# Designing a minibinder for 8-oxo-dGTP diphosphatase

The target is 8-oxo-dGTP diphosphatase from Bacillota.

Target sequence: MEKWDVYDKNRKFLHRTHERGVPIKDGDYHIVAHAWIRNNQKQLLLTKRHPNKPFGDLWEYPGGSIMIGESSLQGVLREIKEEIGVNLDPNNATLLKTERRDQYHDFNDIWLFDQEVDLSETSLQPEEVMDIKWVSKDELNEMEEENLLVPLVYIKELFD

Starting binder sequence: VDVENMSPEELLELLRRMAAEGYDAFSAFRVFQEFVKSKGYFVVDPSDFSSFSFEAISPESLIRLIAFQLRRLEERQ

In silico complex, binder last:
């Protein structure tokens, strides 16, 4: 049973937990975190949602909910390991942005990892991730035009 | 408006009218979520959408993605 630490609207820890699947109380927030992974060629890593998920077969960046006792960084490292079998190095991490999303009752931490990943050595989580690939700026723009992406935020300067 | 009794085509027509009336992409997404829930297509988990940013997409573009999803759901019946 997944449980999350609970914070207030100012991200102050409230020292209580919330169980996944139960409606979140108004004024309570949890943390989610996602990772942009960038290689030396300035490409970004995308994962393809499993066909059986809502909005299946669309491409996104990986991440998920932060569990009890985890920092945002610890949680995103765990999520990447679970979803694609990659051990990201915390020394390569930069926190790019945090978004408070009142409608979702969460804070979304968006991380950047400058790290090479050999895609042939990844292990994709069967029920979550269908495929994985590196994309250039031009490829990302093409995918957006072809409606292959979830609604997502990317930062164009990441390709520089 | 009662989405429980709508067909997918009726839902898409509603969403397009909402976009024409100035509703944003998040509003269209919420209506779609209620439709999926009412039809029992998935166990809807809010974490399944945690990567989505509705500031990055027009309501028209989101409706095209929804149309694609509705077709996929019908094919899996």
């Amino acid at each position: 049973m997944e449980k999350w630490d609970v914070y207030d609207k100012n991200r102050k820890f409230l020292h209580r937990t919330h169980e996944r699947g139960v409606p979140i109380k108004d004024g309570d927030y949890h943390i989610v975190a996602h990772a942009w992974i960038r290689n030396n060629q300035k490409q970004l890593l995308l994962t393809k949602r499993h066909p059986n998920k809502p909005f299946g077969d669309l491409w996104e960046y990986p991440g998920g909910s932060i569990m009890i006792g985890e920092s945002s960084l610890q949680g995103v490292l765990r999520e990447i390991k679970e979803e694609i079998g990659v051990n990201l190095d915390p020394n390569n991490a930069t926190l790019l942005k945090t978004e408070r999303r009142d409608q979702y009752h969460d804070f979304n931490d968006i991380w950047l990892f400058d790290q090479e990943v050999d895609l042939s050595e990844t292990s994709l989580q069967p029920e979550e991730v269908m495929d994985i690939k590196w994309v250039s700026k031009d490829e990302l723009n093409e995918m957006e035009e072809e409606n292959l992406l979830v609604p997502l935020v990317y930062i164009k300067e990441l390709f520089d | 408006v009662d989405v429980e009794n709508m067909s997918p085509e009726e839902l898409l027509e509603l969403l397009r009218r909402m976009a024409a009336e100035g509703y944003d992409a998040f509003s269209a997404f919420r209506v779609f979520q209620e439709f999926v829930k009412s039809k029992g297509y998935f166990v809807v988990d809010p974490s399944d959408f945690s990567s989505f940013s509705f500031e990055a997409i027009s309501p028209e573009s989101l409706i095209r993605l929804i149309a694609f999803q509705l077709r996929r759901l019908e094919e899996r019946q």

Every structure and binding effect described here is computed, and none is measured.

## S51P, S53N and L62Y

Q: How does the starting binder take S51P and S53N in its loop, with L62Y in helix 3?

A: Predicted binding is sharply reduced, and the candidate cannot be placed reliably. Originally, binder S51 hydrogen-bonds to target E60, S53 pairs backbones with target P151, and L62 only grazes that proline. P51 lacks the hydroxyl and restricts the backbone, which may disrupt the loop. The starting design remains the incumbent, the best so far.

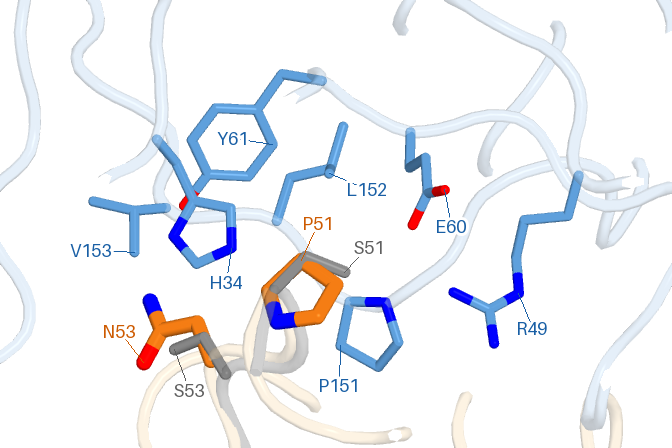
S51P and S53N near target E60, Y61 and P151, with old side chains gray, new ones orange and target residues blue. Here and below, any dashes link polar atoms that lie close in one sampled model; some don't hold up in repeat predictions, and the text doesn't count them.

## F29L, F49M, F52L and L65A

Q: What do F29L in helix 2, F49M and F52L in the loop, and L65A in helix 3 do?

A: The candidate ranks far lower, with no dependable pose. All four original side chains pack against target F55. Removing their rings or shortening them probably weakens a shared hydrophobic cluster.

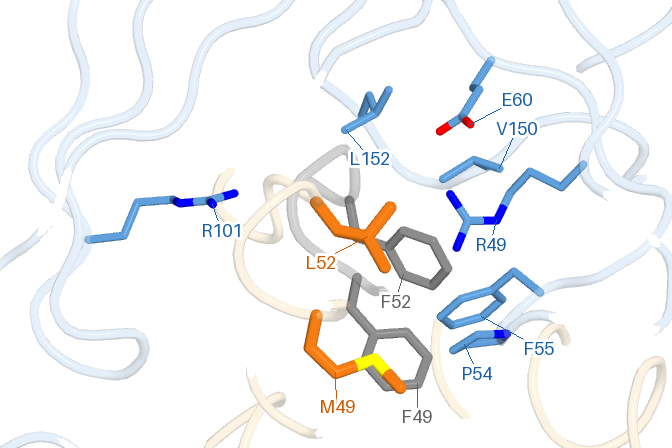
F52L and F49M beside target P54, F55 and V150.

## F29L and F54D

Q: How does F29L fare alongside the loop substitution F54D?

A: The pair is expected to hurt. Binder L29 still rests on target F55, but D54 gives up the phenylalanine's packing on target Y104 and merely brushes E99 and R101. That lost ring contact may outweigh new contacts elsewhere, including a salt bridge from binder E55 to target K97.

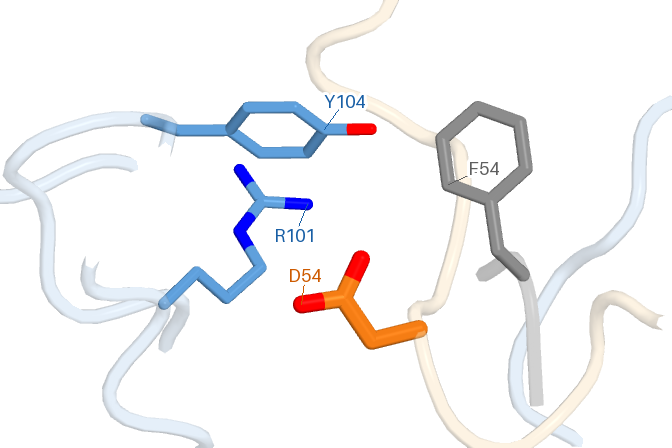
F54D with target R101 and Y104.

## F49L, S50A and I66E

Q: What follows from F49L and S50A in the loop, plus I66E in helix 3?

A: Predicted binding falls steeply, and the pose becomes uncertain. In the incumbent, F49 and I66 pack on target F55, while S50 hydrogen-bonds to target H34. Alanine has no hydroxyl to offer, and glutamate may bring an unwelcome charge against the F55 ring.

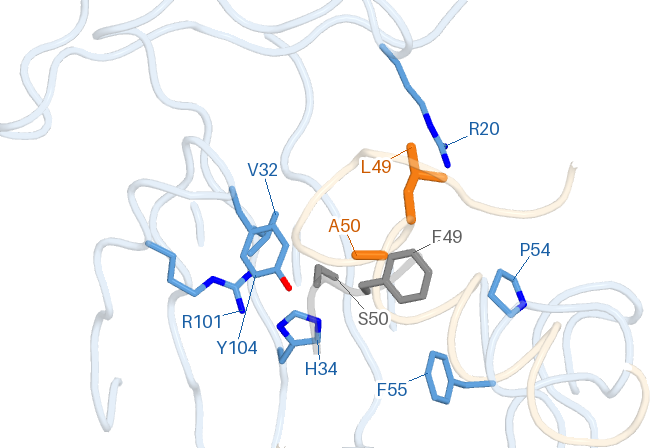
S50A and F49L overlaid on the earlier pose, near target H34, P54 and F55.

## F52Y and F68Y

Q: What is the effect of adding hydroxyls through F52Y and F68Y?

A: They are expected to hurt greatly, leaving no convincing pose. Binder F68, in helix 3, has no lasting target contact, whereas F52 nestles against target F55, V150 and P151. F52Y is therefore the likelier cause, perhaps because this nonpolar site cannot accommodate a hydroxyl.

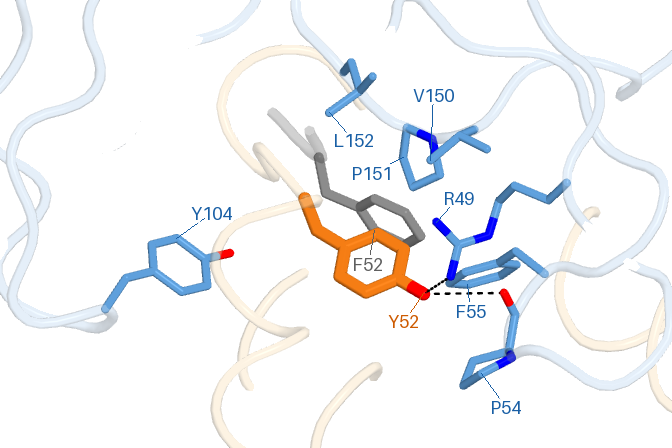
F52Y among target F55, V150 and P151.

## F29N and S61K

Q: How do F29N in helix 2 and S61K in helix 3 compare with the incumbent?

A: Predicted binding is greatly improved. Binder S61 has no steady partner, but the longer, positive K61 forms a salt bridge with target E144. N29 largely withdraws from target F55, while binder L62 now packs there. The bridge is a plausible contributor, though neither substitution is tested alone. This candidate becomes the incumbent.

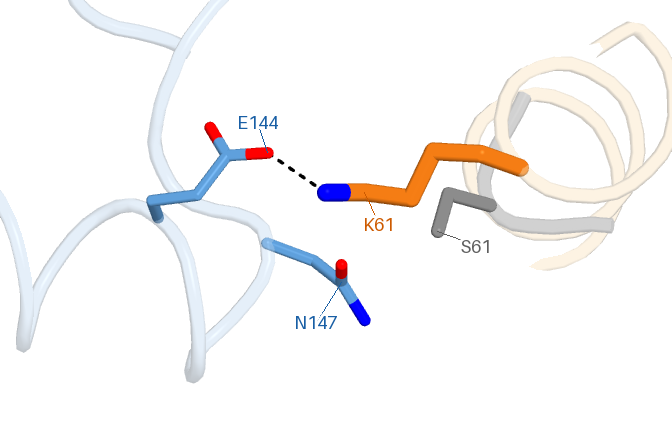
S61K with target E144 and N147.

## F32Y, S50D, L62F and Q69D

Q: What comes of F32Y in helix 2, S50D in the loop, and L62F and Q69D in helix 3?

A: The candidate ranks higher, and all four carry forward. Binder Y32 keeps its packing on target F55, the larger F62 reaches both F55 and P151, and D69 adds a hydrogen bond to the F55 backbone. These gains may offset an apparent cost: D50 loses serine's bond to target H34 and sits near the like-charged target D106.

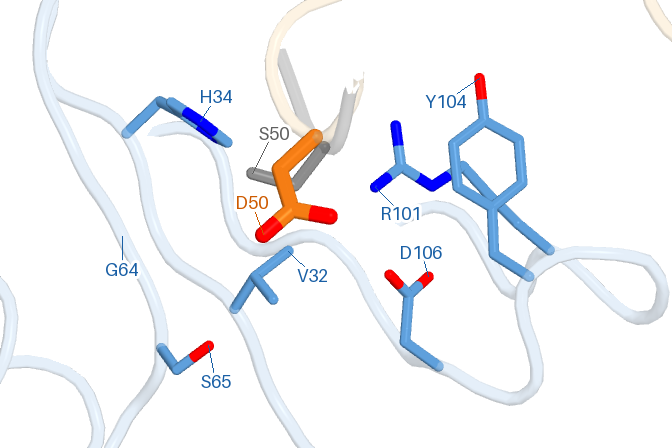
S50D near target H34, R101 and D106.

## F26W, D48P, S51T and F54M

Q: How does the binder respond to F26W in helix 2 with D48P, S51T and F54M in the loop?

A: Predicted binding is much reduced. Binder W26 adds a hydrogen bond to target Q103, and T51 keeps the bond to target E60. However, P48 loses aspartate's backbone bond to target R49 and salt bridge with K53, and M54 scarcely reaches target Y104. Binder S47 and F49 also lose their contacts, suggesting that proline distorts the loop.

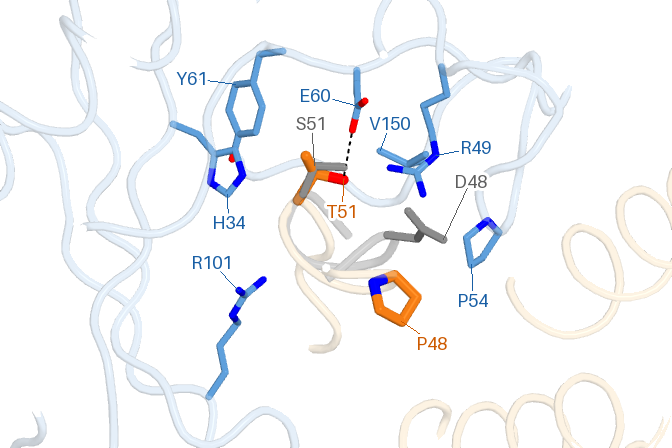
S51T and D48P near target R49, P54 and E60.

## S47T, A56L, L65K and D69I

Q: Where do S47T and A56L in the loop, with L65K and D69I in helix 3, leave the design?

A: It ranks far lower and has no trustworthy pose. In the incumbent, S47 bonds to target R20, A56 grazes L152 and V153, L65 packs on N147 and P151, and D69 bonds to the F55 backbone. Charging position 65 and making position 69 nonpolar may mismatch both sites.

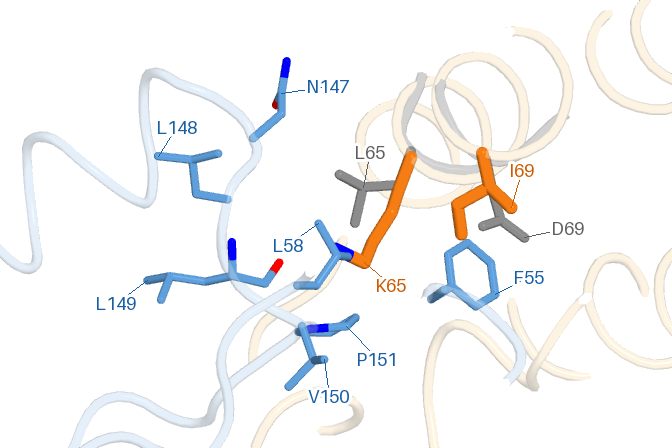
L65K and D69I overlaid on the earlier pose, near target F55, N147 and P151.

## V44F, D50G and R76M

Q: What do the loop substitutions V44F and D50G do with R76M in helix 3?

A: Predicted binding is essentially unchanged, so the incumbent stays. Binder F44 packs on target P54 as valine does. G50 removes the charge near target D106 and keeps the backbone bond to R101, while M76 loses arginine's hydrogen bond to target N52. These effects may be small, or may cancel.

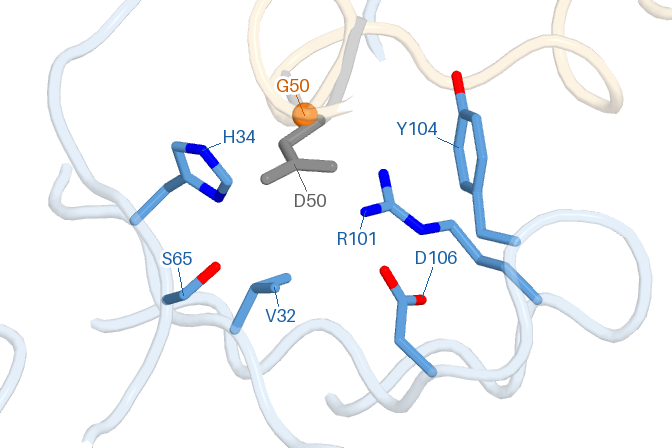
D50G near target R101 and D106.

## Y32D, F54S, K61R and F62Y

Q: What happens when Y32D, F54S, K61R and F62Y are combined?

A: The set is expected to hurt badly, and no reliable pose emerges. It removes the binder rings that meet target F55 at position 32 and target Y104 at position 54, a plausible cause. It also alters K61, the partner of target E144, and adds a hydroxyl to F62, which lies against target F55 and P151.

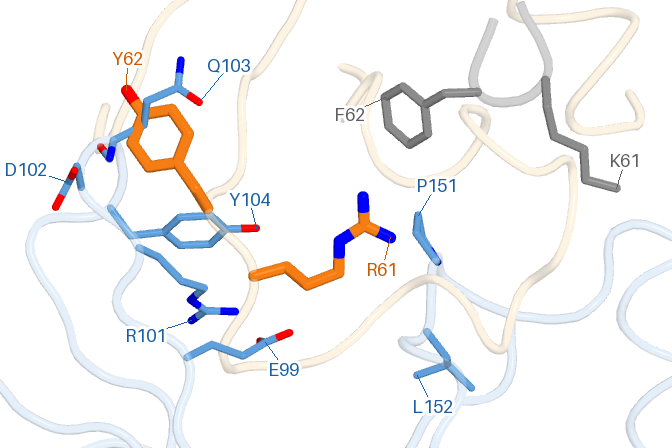
K61R and F62Y overlaid on the earlier pose, with target Y104, P151 and L152.

## F52D, S53T and L65F

Q: How do F52D and S53T in the loop fare with L65F in helix 3?

A: Predicted binding drops heavily, with the placement left in doubt. Aspartate puts a charge where binder F52 packs among target R49, F55, V150 and P151, probably a poor match. The branched T53 and bulkier F65 might also crowd target P151, which both original residues contact.

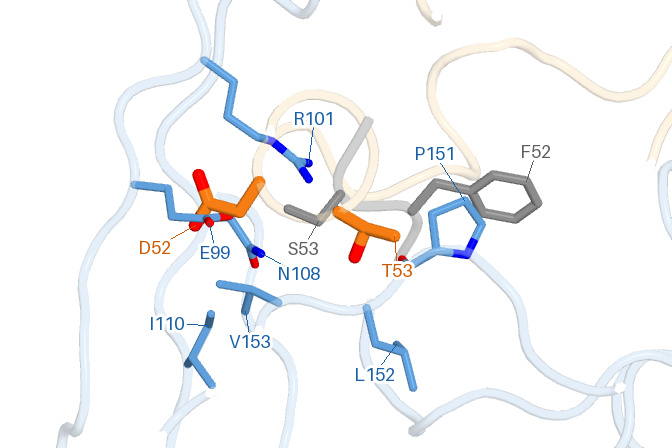
F52D and S53T overlaid on the earlier pose, with target R101, P151 and L152.

## F26T, F52Q, K61Q and L65Y

Q: What results from F26T, F52Q, K61Q and L65Y?

A: This candidate ranks far below the incumbent and lacks a credible pose. It removes the binder's F26 ring from target Q103 and Y104, makes position 52 polar, drops the charge that pairs with target E144, and enlarges L65 beside target P151. Any of these could contribute.

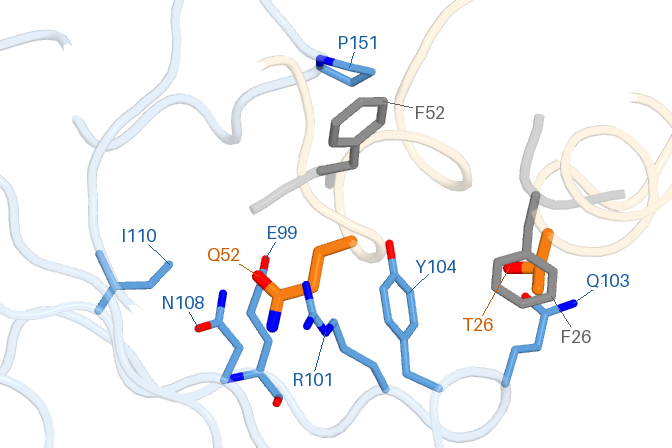
F52Q and F26T overlaid on the earlier pose, with target Q103, Y104 and P151.

## F42Y, F54Q, F62I and L65E

Q: How do F42Y and F54Q in the loop combine with F62I and L65E in helix 3?

A: Predicted binding is severely reduced, and the pose is unresolved. In the incumbent, F42 packs on target K53 and P54, F54 on Y104, and both F62 and L65 on P151. Making these positions more polar or smaller probably erodes packing in several places.

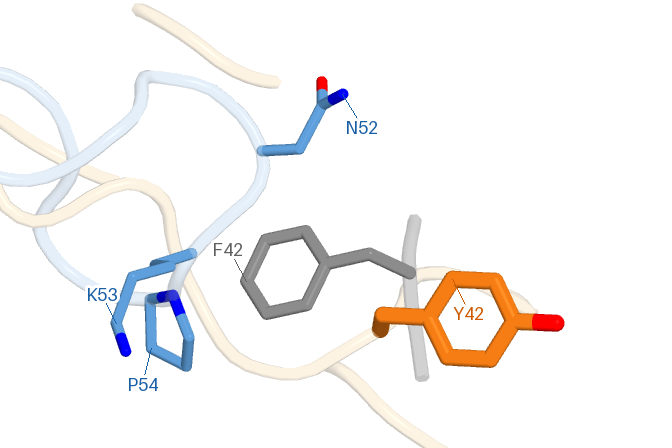
F42Y overlaid on the earlier pose, beside target N52, K53 and P54.

## V36I, E60Q and F68Q

Q: What is the effect of V36I in helix 2 with E60Q and F68Q in helix 3?

A: They are expected to help, making this the new incumbent. None of the original residues holds a steady target contact. The longer I36 now reaches target P54, and the Q68 amide allows a hydrogen bond to the backbone of target N147, while Q60 still has no partner. Either new contact could explain the gain.

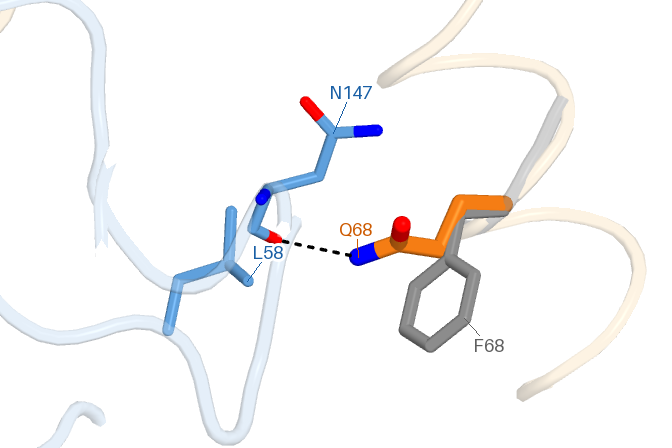
F68Q with target L58 and N147.

## S27A and R76M

Q: How does R76M perform when paired with S27A in helix 2?

A: The ranking hardly moves, and neither is kept. Binder position 27 makes no steady contact as serine or alanine. M76 gives up the hydrogen bond to target N52 and most of the packing on P51, suggesting that these contacts matter little.

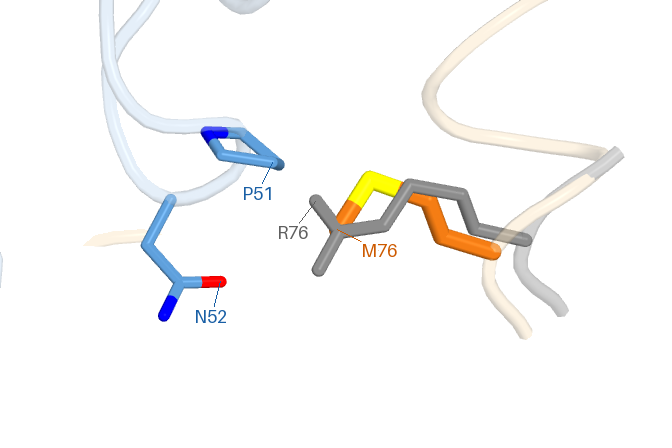
R76M beside target P51 and N52.

## N29T, I57V, K61R and I66K

Q: What do N29T, I57V, K61R and I66K do together?

A: They rank much lower, without a dependable pose. Valine shortens the binder's loop residue I57, which packs on target P151, and K66 puts a charge where isoleucine meets target F55. Both are plausible costs. R61 retains the charge needed for target E144, and N29 has only a faint contact to lose, though neither change can be cleared.

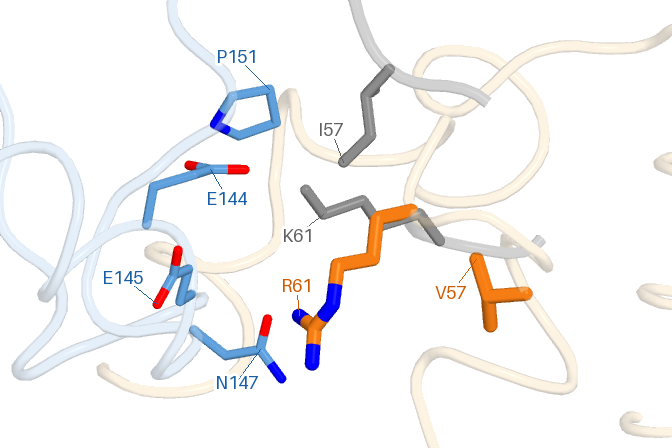
K61R and I57V overlaid on the earlier pose, near target E144, N147 and P151.

## D50H, I63V and R76M

Q: How does D50H in the loop fare with I63V and R76M in helix 3?

A: Predicted binding stays about level, and the incumbent remains. Binder H50 sheds the negative charge near target D106, packs on V32 and Y104, and keeps the backbone bond to R101. Position 63 stays clear of the target, and M76 again loses the bond to target N52. The added packing brings no evident net gain.

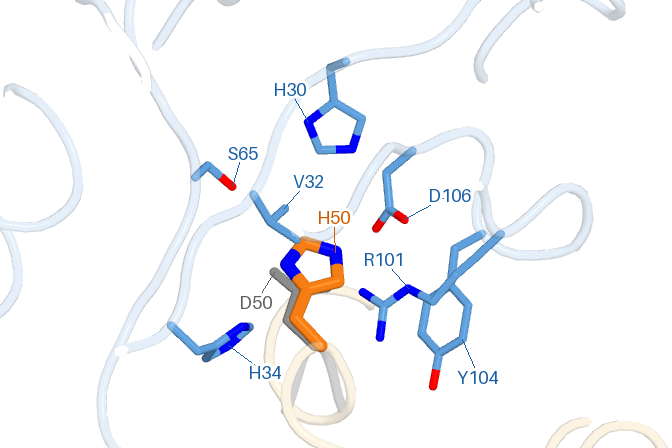
D50H near target V32, R101, Y104 and D106.

## V44F, S53D and R76M

Q: What follows from V44F and S53D in the loop, together with R76M?

A: Little difference is expected, and none is carried forward. Binder F44 gains packing on target P54, while M76 loses the bond to target N52. D53 drops serine's packing on target L152 and approaches the like-charged E99, but preserves the backbone pairing with P151, which may explain why it is tolerated.

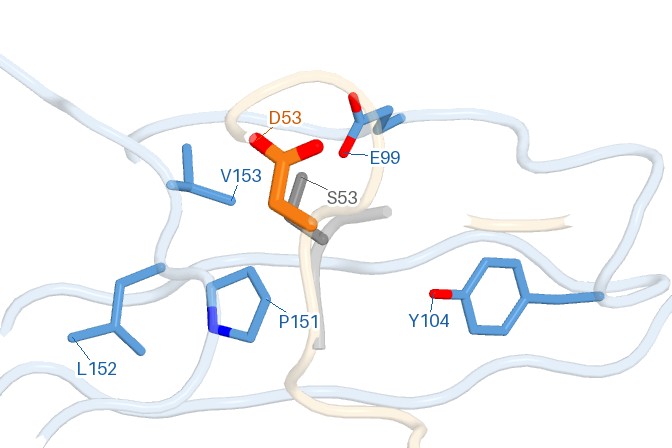
S53D near target E99, P151 and V153.

## The final design

The overall best is the candidate that introduces V36I, E60Q and F68Q, and it inherits F29N, S61K, F32Y, S50D, L62F and Q69D. It ranks far higher than the start, with a confidently predicted interface.

Final binder sequence: VDVENMSPEELLELLRRMAAEGYDAFSANRVYQEFIKSKGYFVVDPSDFDSFSFEAISPQKFIRLIAQDLRRLEERQ

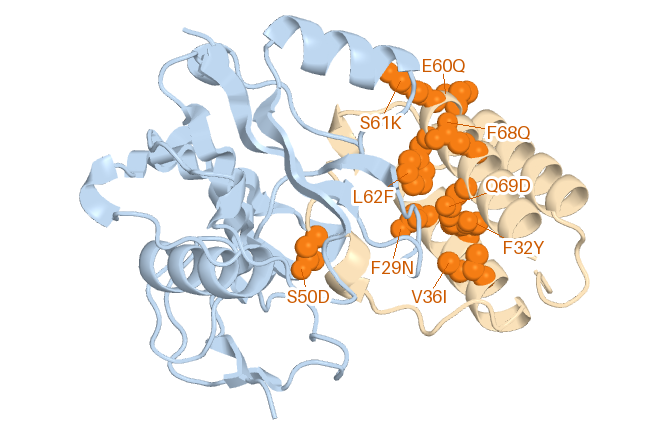
The final complex, with the target pale blue, the binder pale orange and side chains that differ from the start as orange spheres.

## What this target wants from a binder

The predictions favor hydrophobic coverage of target P54, F55 and P151, supplied by binder Y32, I36, F42, F49, F52, I57, F62, L65 and I66, with the rings of F26 and F54 against target Y104. Phenylalanine at 52 and 54 and leucine at 65 look especially worth keeping: every candidate replacing one ranks lower, although always alongside other substitutions.

Around this core, the predictions favor polar side chains with defined partners: binder D45 and S47 with target R20, D48 with K53, S51 with E60, K61 with E144, and Q68 and D69 with the backbones of N147 and F55. Binder positions 50 and 53 bond through their backbones and accept some side-chain variation, as do positions 44 and 76.

The modelled results argue against proline at binder positions 48 and 51, new charges at 52, 54, 65 or 66, and stripping the rings from the hydrophobic core.